User: My nanobody covers an acidic, mostly helical patch on an archaeal EVE domain-containing protein.

Target: MSEDQNYGYILRLSTEDWRDQVYELKKYYSGVMRGWKRETPILLAMKTDAGDSFIGYGVVGKVEHLWELPPEEEAYCRENNWKCALTFKALNRFERPYPIKESLLAEDPRKGSFLHAARLTEDQVDAILDAAEEYQEKTENP

Starting nanobody: DVQLQASGGGSVQAGGSLRLSCVASQNIYGMALLGWYRQVPGSQRERVALIIFGDITYAGSVEGRFTISRDNAKNSIYLQMNNLKPEDSAVYYCRALKKNFYWGQGTQVTVSS

The two are predicted to dock like this:
Amino acid sequence: MSEDQNYGYILRLSTEDWRDQVYELKKYYSGVMRGWKRETPILLAMKTDAGDSFIGYGVVGKVEHLWELPPEEEAYCRENNWKCALTFKALNRFERPYPIKESLLAEDPRKGSFLHAARLTEDQVDAILDAAEEYQEKTENP
Amino acid sequence: DVQLQASGGGSVQAGGSLRLSCVASQNIYGMALLGWYRQVPGSQRERVALIIFGDITYAGSVEGRFTISRDNAKNSIYLQMNNLKPEDSAVYYCRALKKNFYWGQGTQVTVSS
Repeated sequence: MSEDQNYGYILRLSTEDWRDQVYELKKYYSGVMRGWKRETPILLAMKTDAGDSFIGYGVVGKVEHLWELPPEEEAYCRENNWKCALTFKALNRFERPYPIKESLLAEDPRKGSFLHAARLTEDQVDAILDAAEEYQEKTENP
Repeated sequence: DVQLQASGGGSVQAGGSLRLSCVASQNIYGMALLGWYRQVPGSQRERVALIIFGDITYAGSVEGRFTISRDNAKNSIYLQMNNLKPEDSAVYYCRALKKNFYWGQGTQVTVSS
């Protein structure tokens, strides 16, 4: 059995409107091409009151190029210069944003916009998700 | 920018009906999301009925009683609310998505028992 590298990605949510679009539509429209495929884990990152933070997690259910989208959705993407749509099969939002500076990426040279569409190994994704879960459990109930 | 003007709220007795209207300042064809939300004081705005690229969804609490529709020629969406209950009392807001989200001004719906 051939072993392909399984990677996750960070996708940034630059505004509250972008965040709301992702969660209302369960879709992320990408202006860049990466190794998007089914089952790809996505860590969603956004500037929050707690600093730049992971605010949620999703799993890609399908990837559609513009010509695969219904006409109204295709027109929407073309107006916004997006190249593809990622539809989430699972999409969760953390109750408490997990600051990136408290994660294994605290010393990562990729900062701010350079984290957008940044590739993570499976082990990095798993570690971040485990730590984010612990972060939810520990902090508002000492 | 998109301006949204909601209207049609009012007071009605339980079991009654109201029809809300929302007029957009731009062509609503191609907007990713058009819909209605509602808010009771002290709570977050909650989804009532949405059109997402033509697909319609309802909150479970209103399914079967409320109907969302749109008229592209009039740049309008509507919410027909039938068999109203006191728990439907809220400020109703229309919302649209075209790159950014836009909210209409609220319209009060009050349902008395």

How does it sit on that surface?

Advisor: Its CDR loops meet two target stretches, D17 to L25 and E72 to N80, helped by framework residues Y37, R47 and R70. Numbering is sequential along each chain, not by an antibody scheme. All structures and binding changes here are computed, not measured. Each step mutates the reference, the best nanobody so far.

User: What do L97I and F101L do in CDR3?

Advisor: They are predicted to weaken binding greatly. Binder L97 rests against target Q21 and L25, while F101 covers target D17, D20 and Q21. The variant has no reliable placement, so reshaping the leucine, removing the ring or both could be responsible.

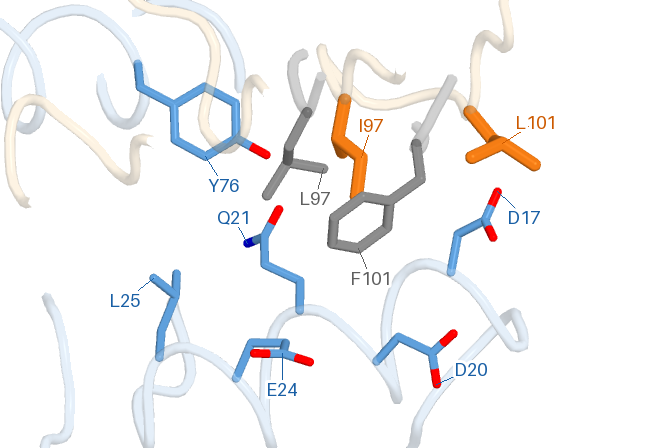
L97I and F101L near target D17, D20, Q21 and L25, with old side chains gray, new ones orange and target residues blue. Here and below, any dashes link polar atoms that lie close in one sampled model; the text goes by what most predictions agree on, which may be fewer bonds.

User: How about G30D, M31I and A32P in CDR1?

Advisor: Computed binding drops sharply. Binder G30's backbone hydrogen bond to target E72 disappears, I31 makes no lasting contact, and P32 still meets target Y76. Aspartate may be repelled by E72, or proline may distort the loop.

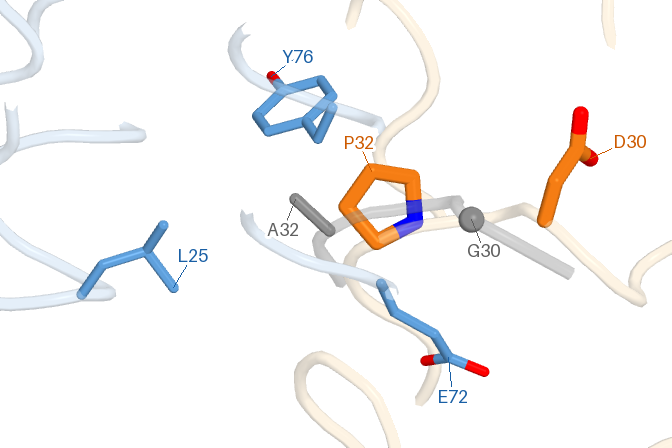
G30D and A32P with target L25, E72 and Y76.

User: And G54N in CDR2, with K99Y and F101H?

Advisor: Predicted binding is much weaker, and the binder's position becomes uncertain. G54 and K99 only graze the target in the reference, so replacing the well-packed F101 with polar histidine is a suspect, though an unproven one.

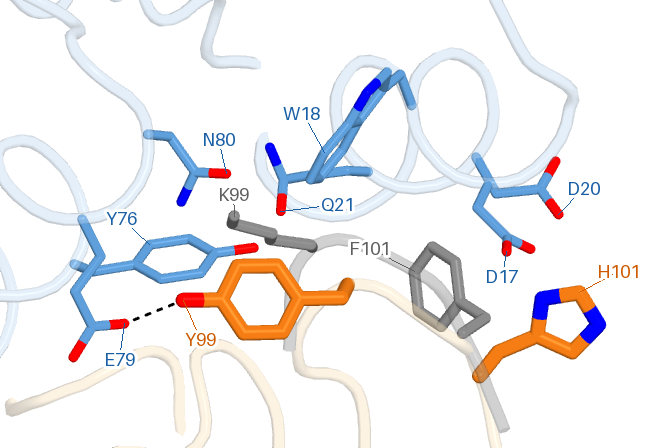
K99Y and F101H near target D17, Q21, Y76 and E79.

User: What happens with G54E and F101Y?

Advisor: Computed binding goes up, making this the reference. Binder Y101 keeps phenylalanine's contacts and adds hydrogen bonds to the backbone of target D20 and Q21, while E54 just brushes target P70 and P71. Elsewhere, binder Y29 gains a hydrogen bond to target E72's backbone and K98 pairs with target E79, although R95 loses target D20 and L97 loses target L25. Neither mutation can take sole credit.

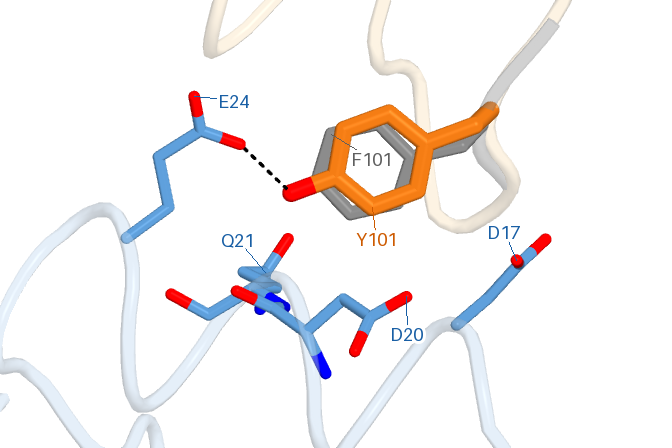
F101Y beside target D17, D20, Q21 and E24.

User: What about L33M in CDR1, with L50D and F53Y in CDR2?

Advisor: That combination is predicted to weaken binding severely, leaving no dependable arrangement to inspect. In the reference, binder L33 contacts target E24, and F53 lies against target E72, E73 and Y76. Those fits may be disturbed, and D50 would add negative charge near E24.

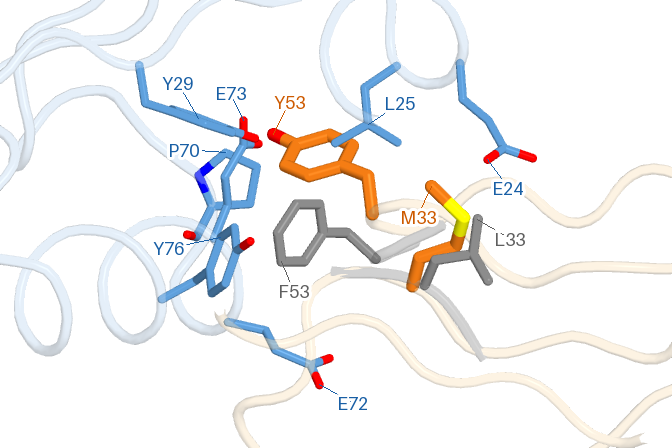
L33M and F53Y, laid onto the earlier design's pose, near target E24, E72, E73 and Y76.

User: What does N100G do in CDR3?

Advisor: It is predicted to strengthen binding and joins the reference. Asparagine only skims target D17, and glycine skims D17 and W18, so the larger changes are in its neighbors. Binder L97 now reaches target Y76. K98 trades its salt bridge with target E79 for packing, and takes over from K99 in hydrogen bonding to Y76 through the backbone. Glycine's flexibility plausibly lets the loop settle differently.

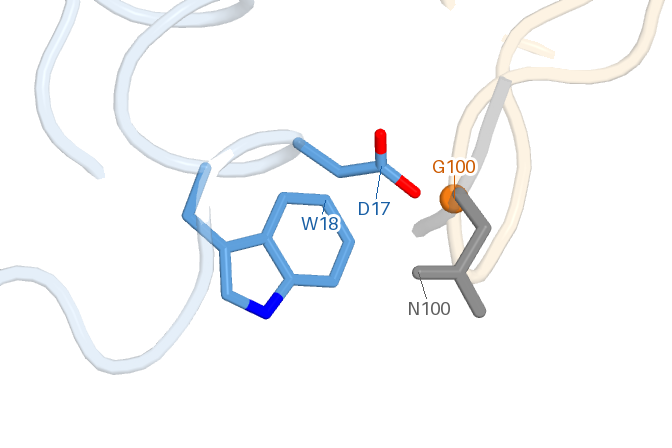
N100G next to target D17 and W18.

User: How do I28M, K98W and Y101F fare?

Advisor: Computed binding rises, and all three carry forward. Binder W98 keeps the backbone hydrogen bonds to target Y76 and N80 and packs against both Y76 and E79, as a broad ring can. F101 gives up a hydrogen bond that tyrosine has by now formed with target E24, while binder R47 and R95 regain salt bridges to target E24 and D20. M28, like isoleucine, hardly reaches target E72. Tryptophan's extra surface is a reasonable explanation, but it isn't tested alone.

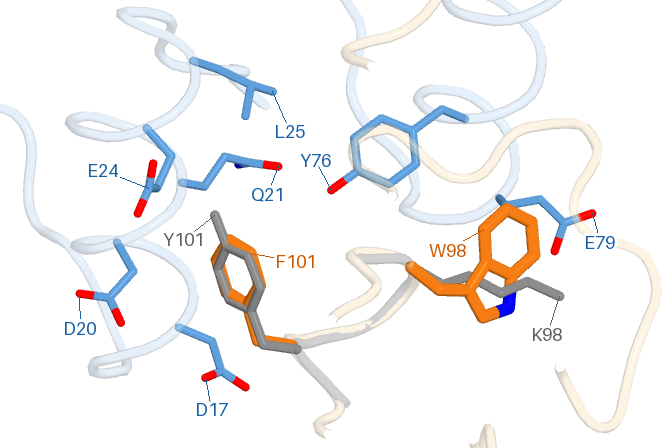
K98W and Y101F with target D17, D20, E24, Y76 and E79.

User: What about L33Y?

Advisor: Predicted binding falls steeply. Binder L33 touches target E24 and L25, whereas tyrosine keeps only E24. Binder Y37 also loses its hydrogen bond to E24, and L97 comes off L25. The ring seems to fit poorly among these neighbors.

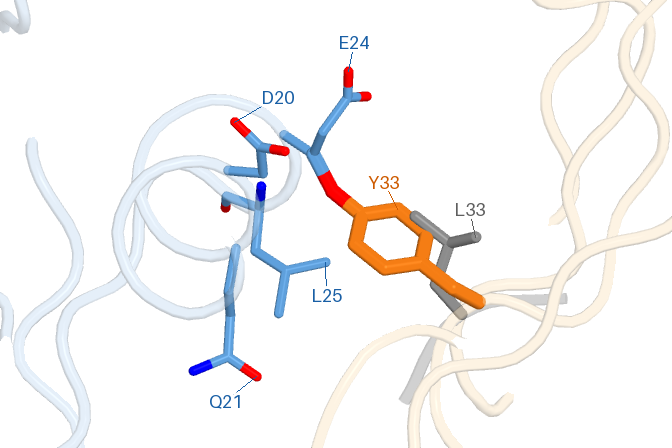
L33Y near target E24 and L25.

User: And Y29S, F53Y and G100N together?

Advisor: They are predicted to weaken binding considerably. Serine loses binder Y29's packing and hydrogen bond at target E72. Y53 hydrogen bonds to the target's own Y29 but leaves target Y76, and N100 remains peripheral. Binder G30 and R70 also release E72, and R47 releases target E24. One new hydrogen bond apparently cannot offset so many losses.

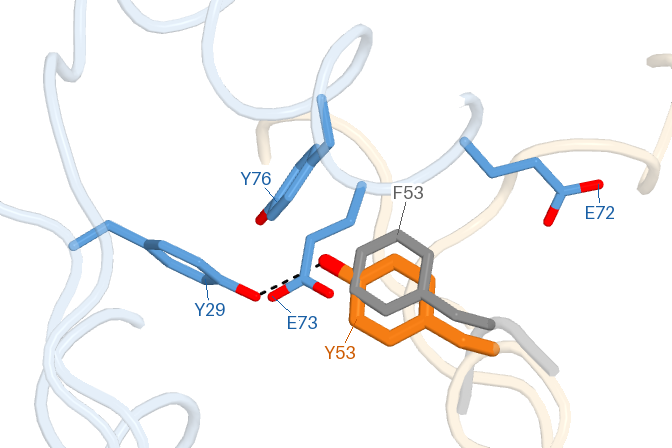
F53Y among target Y29, E72, E73 and Y76.

User: What comes of L33F with F53Y?

Advisor: Computed binding goes far down, with no trustworthy pose. Both mutations enlarge side chains already in contact, binder L33 with target E24 and L25, and F53 with target E72, E73 and Y76. Crowding is possible at either.

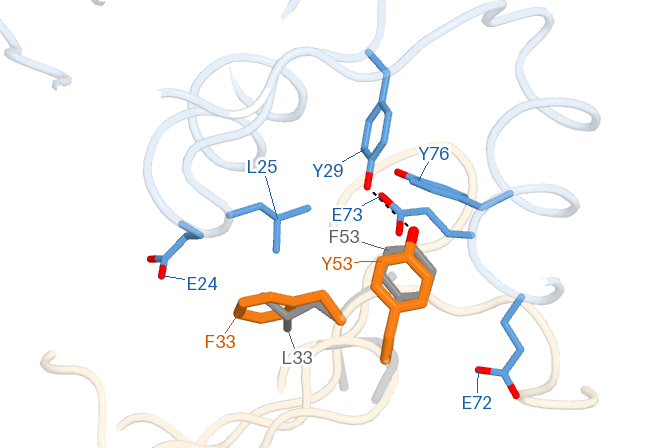
L33F and F53Y near target E24, L25, E72, E73 and Y76.

User: How about W98R and G100N?

Advisor: The pair is predicted to weaken binding markedly. Binder R98 forms a salt bridge with target E79 but loses tryptophan's packing and backbone hydrogen bonds. K99 loses its own bridge to E79, and L97 leaves target L25 and Y76. The new charge pair seems merely to replace an existing one, and N100, still marginal at target D17, may contribute by undoing the earlier gain from glycine.

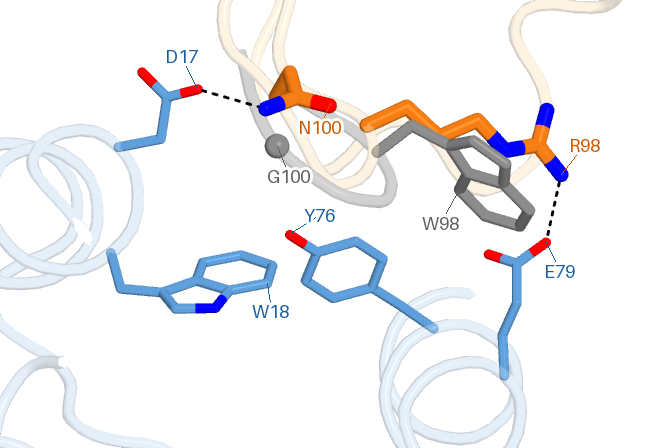
W98R and G100N with target D17, W18, Y76 and E79.

User: What does G100Y do?

Advisor: Computed binding declines heavily. Tyrosine packs against target D17, which glycine only grazes, but binder F101 loses its backbone hydrogen bond to that residue. Since glycine also outperforms asparagine, this position probably needs room or backbone freedom more than a contact.

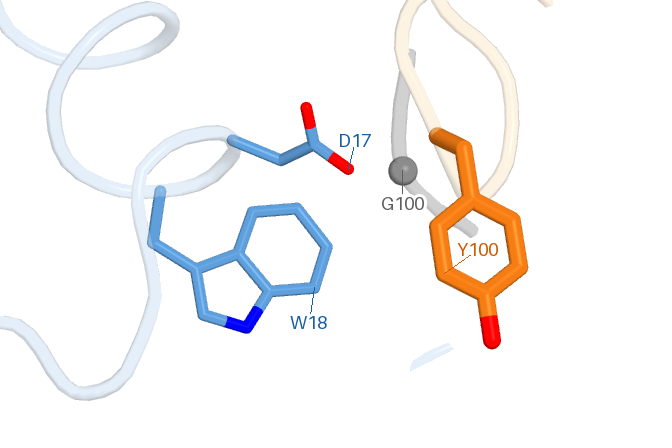
G100Y beside target D17 and W18.

User: And Y29F and G30S, with D55T in CDR2?

Advisor: Predicted binding weakens a great deal. Binder F29 spreads over target P71, E72 and A75, and S30 touches A75, but both positions lose their hydrogen bonds to E72. W98 also slips off target Y76, while position 55 has no stable contact either way. The added packing appears a poor exchange for those bonds.

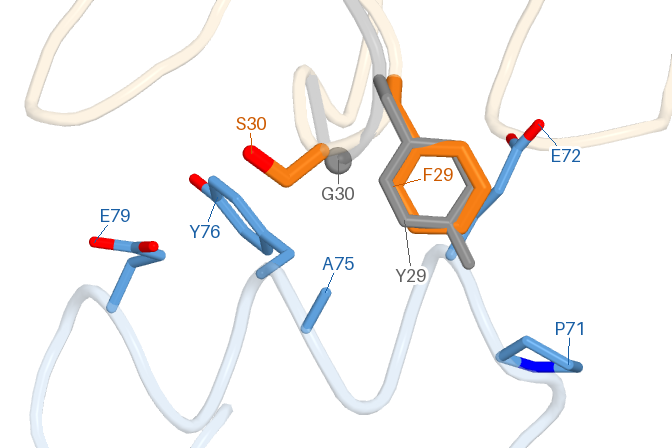
Y29F and G30S near target P71, E72 and A75.

User: What happens with L33H and G100M?

Advisor: There is a large fall in computed binding. Binder H33 keeps leucine's contacts and adds a hydrogen bond to target E24, yet R47 and R95 lose their salt bridges to target E24 and D20. L97 shifts from target L25 to W18, and M100 scarcely meets target D17. Histidine may compete with R47, or methionine may disturb CDR3.

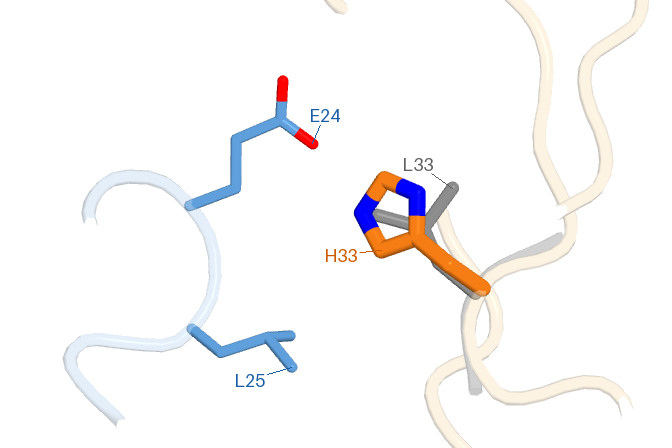
L33H with target E24 and L25.

User: What about L33I?

Advisor: This mutation is predicted to weaken binding. Isoleucine keeps target L25 but loses E24, and binder L97 loses L25. As the two side chains are equal in size and similarly hydrophobic, shape likely matters here.

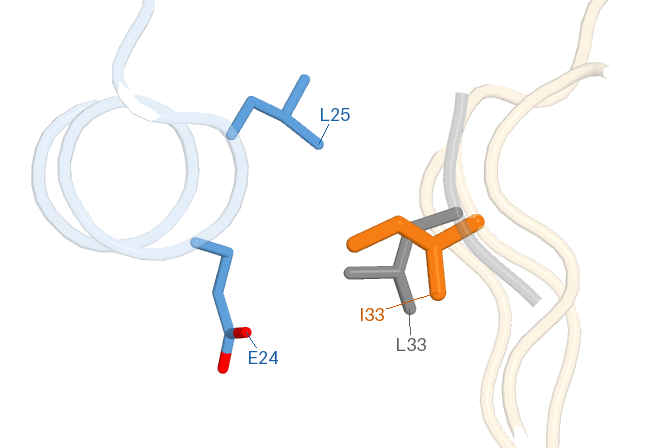
L33I beside target E24 and L25.

User: And G30F, F53I and K99E?

Advisor: Computed binding plunges, and no convincing complex emerges. In the reference, binder G30 hydrogen bonds to target E72, F53 covers target E72, E73 and Y76, and K99 pairs with target E79. Added bulk, a missing ring and a reversed charge could each interfere.

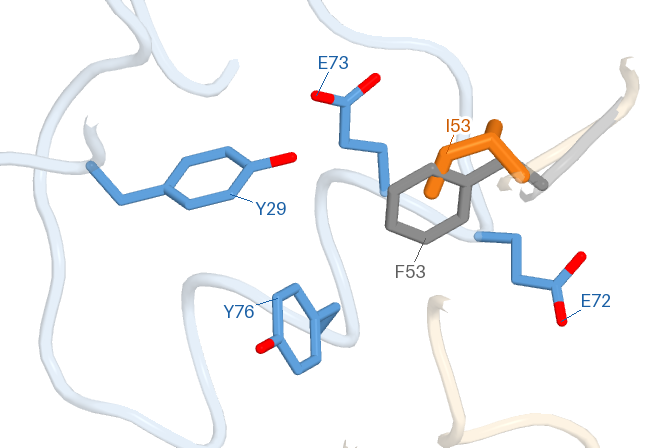
F53I, laid onto the earlier design's pose, near target Y29, E72, E73 and Y76.

User: Which design comes out best, and what does this target want?

Advisor: The best is the reference from step seven, carrying I28M, G54E, K98W and N100G, with F101 restored. Its modelled interface is confident, and it is predicted to bind far more strongly than the start.

Final nanobody: DVQLQASGGGSVQAGGSLRLSCVASQNMYGMALLGWYRQVPGSQRERVALIIFEDITYAGSVEGRFTISRDNAKNSIYLQMNNLKPEDSAVYYCRALWKGFYWGQGTQVTVSS

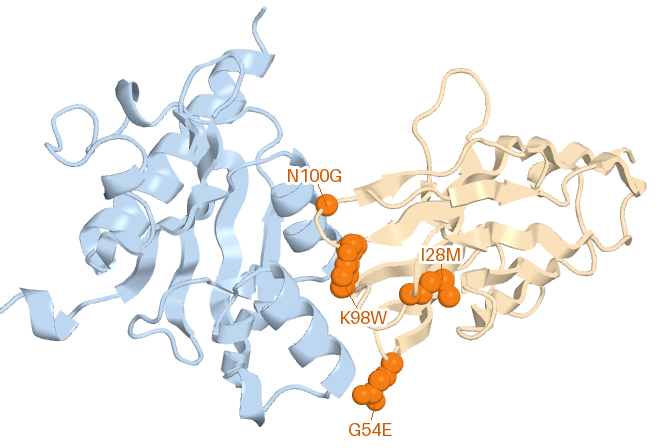
The whole final complex, with the target pale blue, the binder pale orange and side chains that differ from the start as orange spheres.

The predictions favor closely fitted hydrophobic side chains surrounded by partners for the target's acids. Binder L33, I52 and L97 gather around target L25, and A32, F53, L97 and W98 around target Y76. Leucine is preferred at binder position 33, where tyrosine and isoleucine each lower computed binding alone. At 101, phenylalanine or tyrosine covers target D17, D20 and Q21, and at 100 the preference is glycine.

Binder Y29, G30 and R70 hold target E72, Y37 and R47 hold target E24, R95 bridges target D20 and E24, and K99 pairs with target E79. The predictions favor keeping these partners and F53, though the evidence comes from contacts and combined mutations. They disfavor rings at 33, bulk at 100, and new contacts made at the expense of existing packing, salt bridges or backbone hydrogen bonds.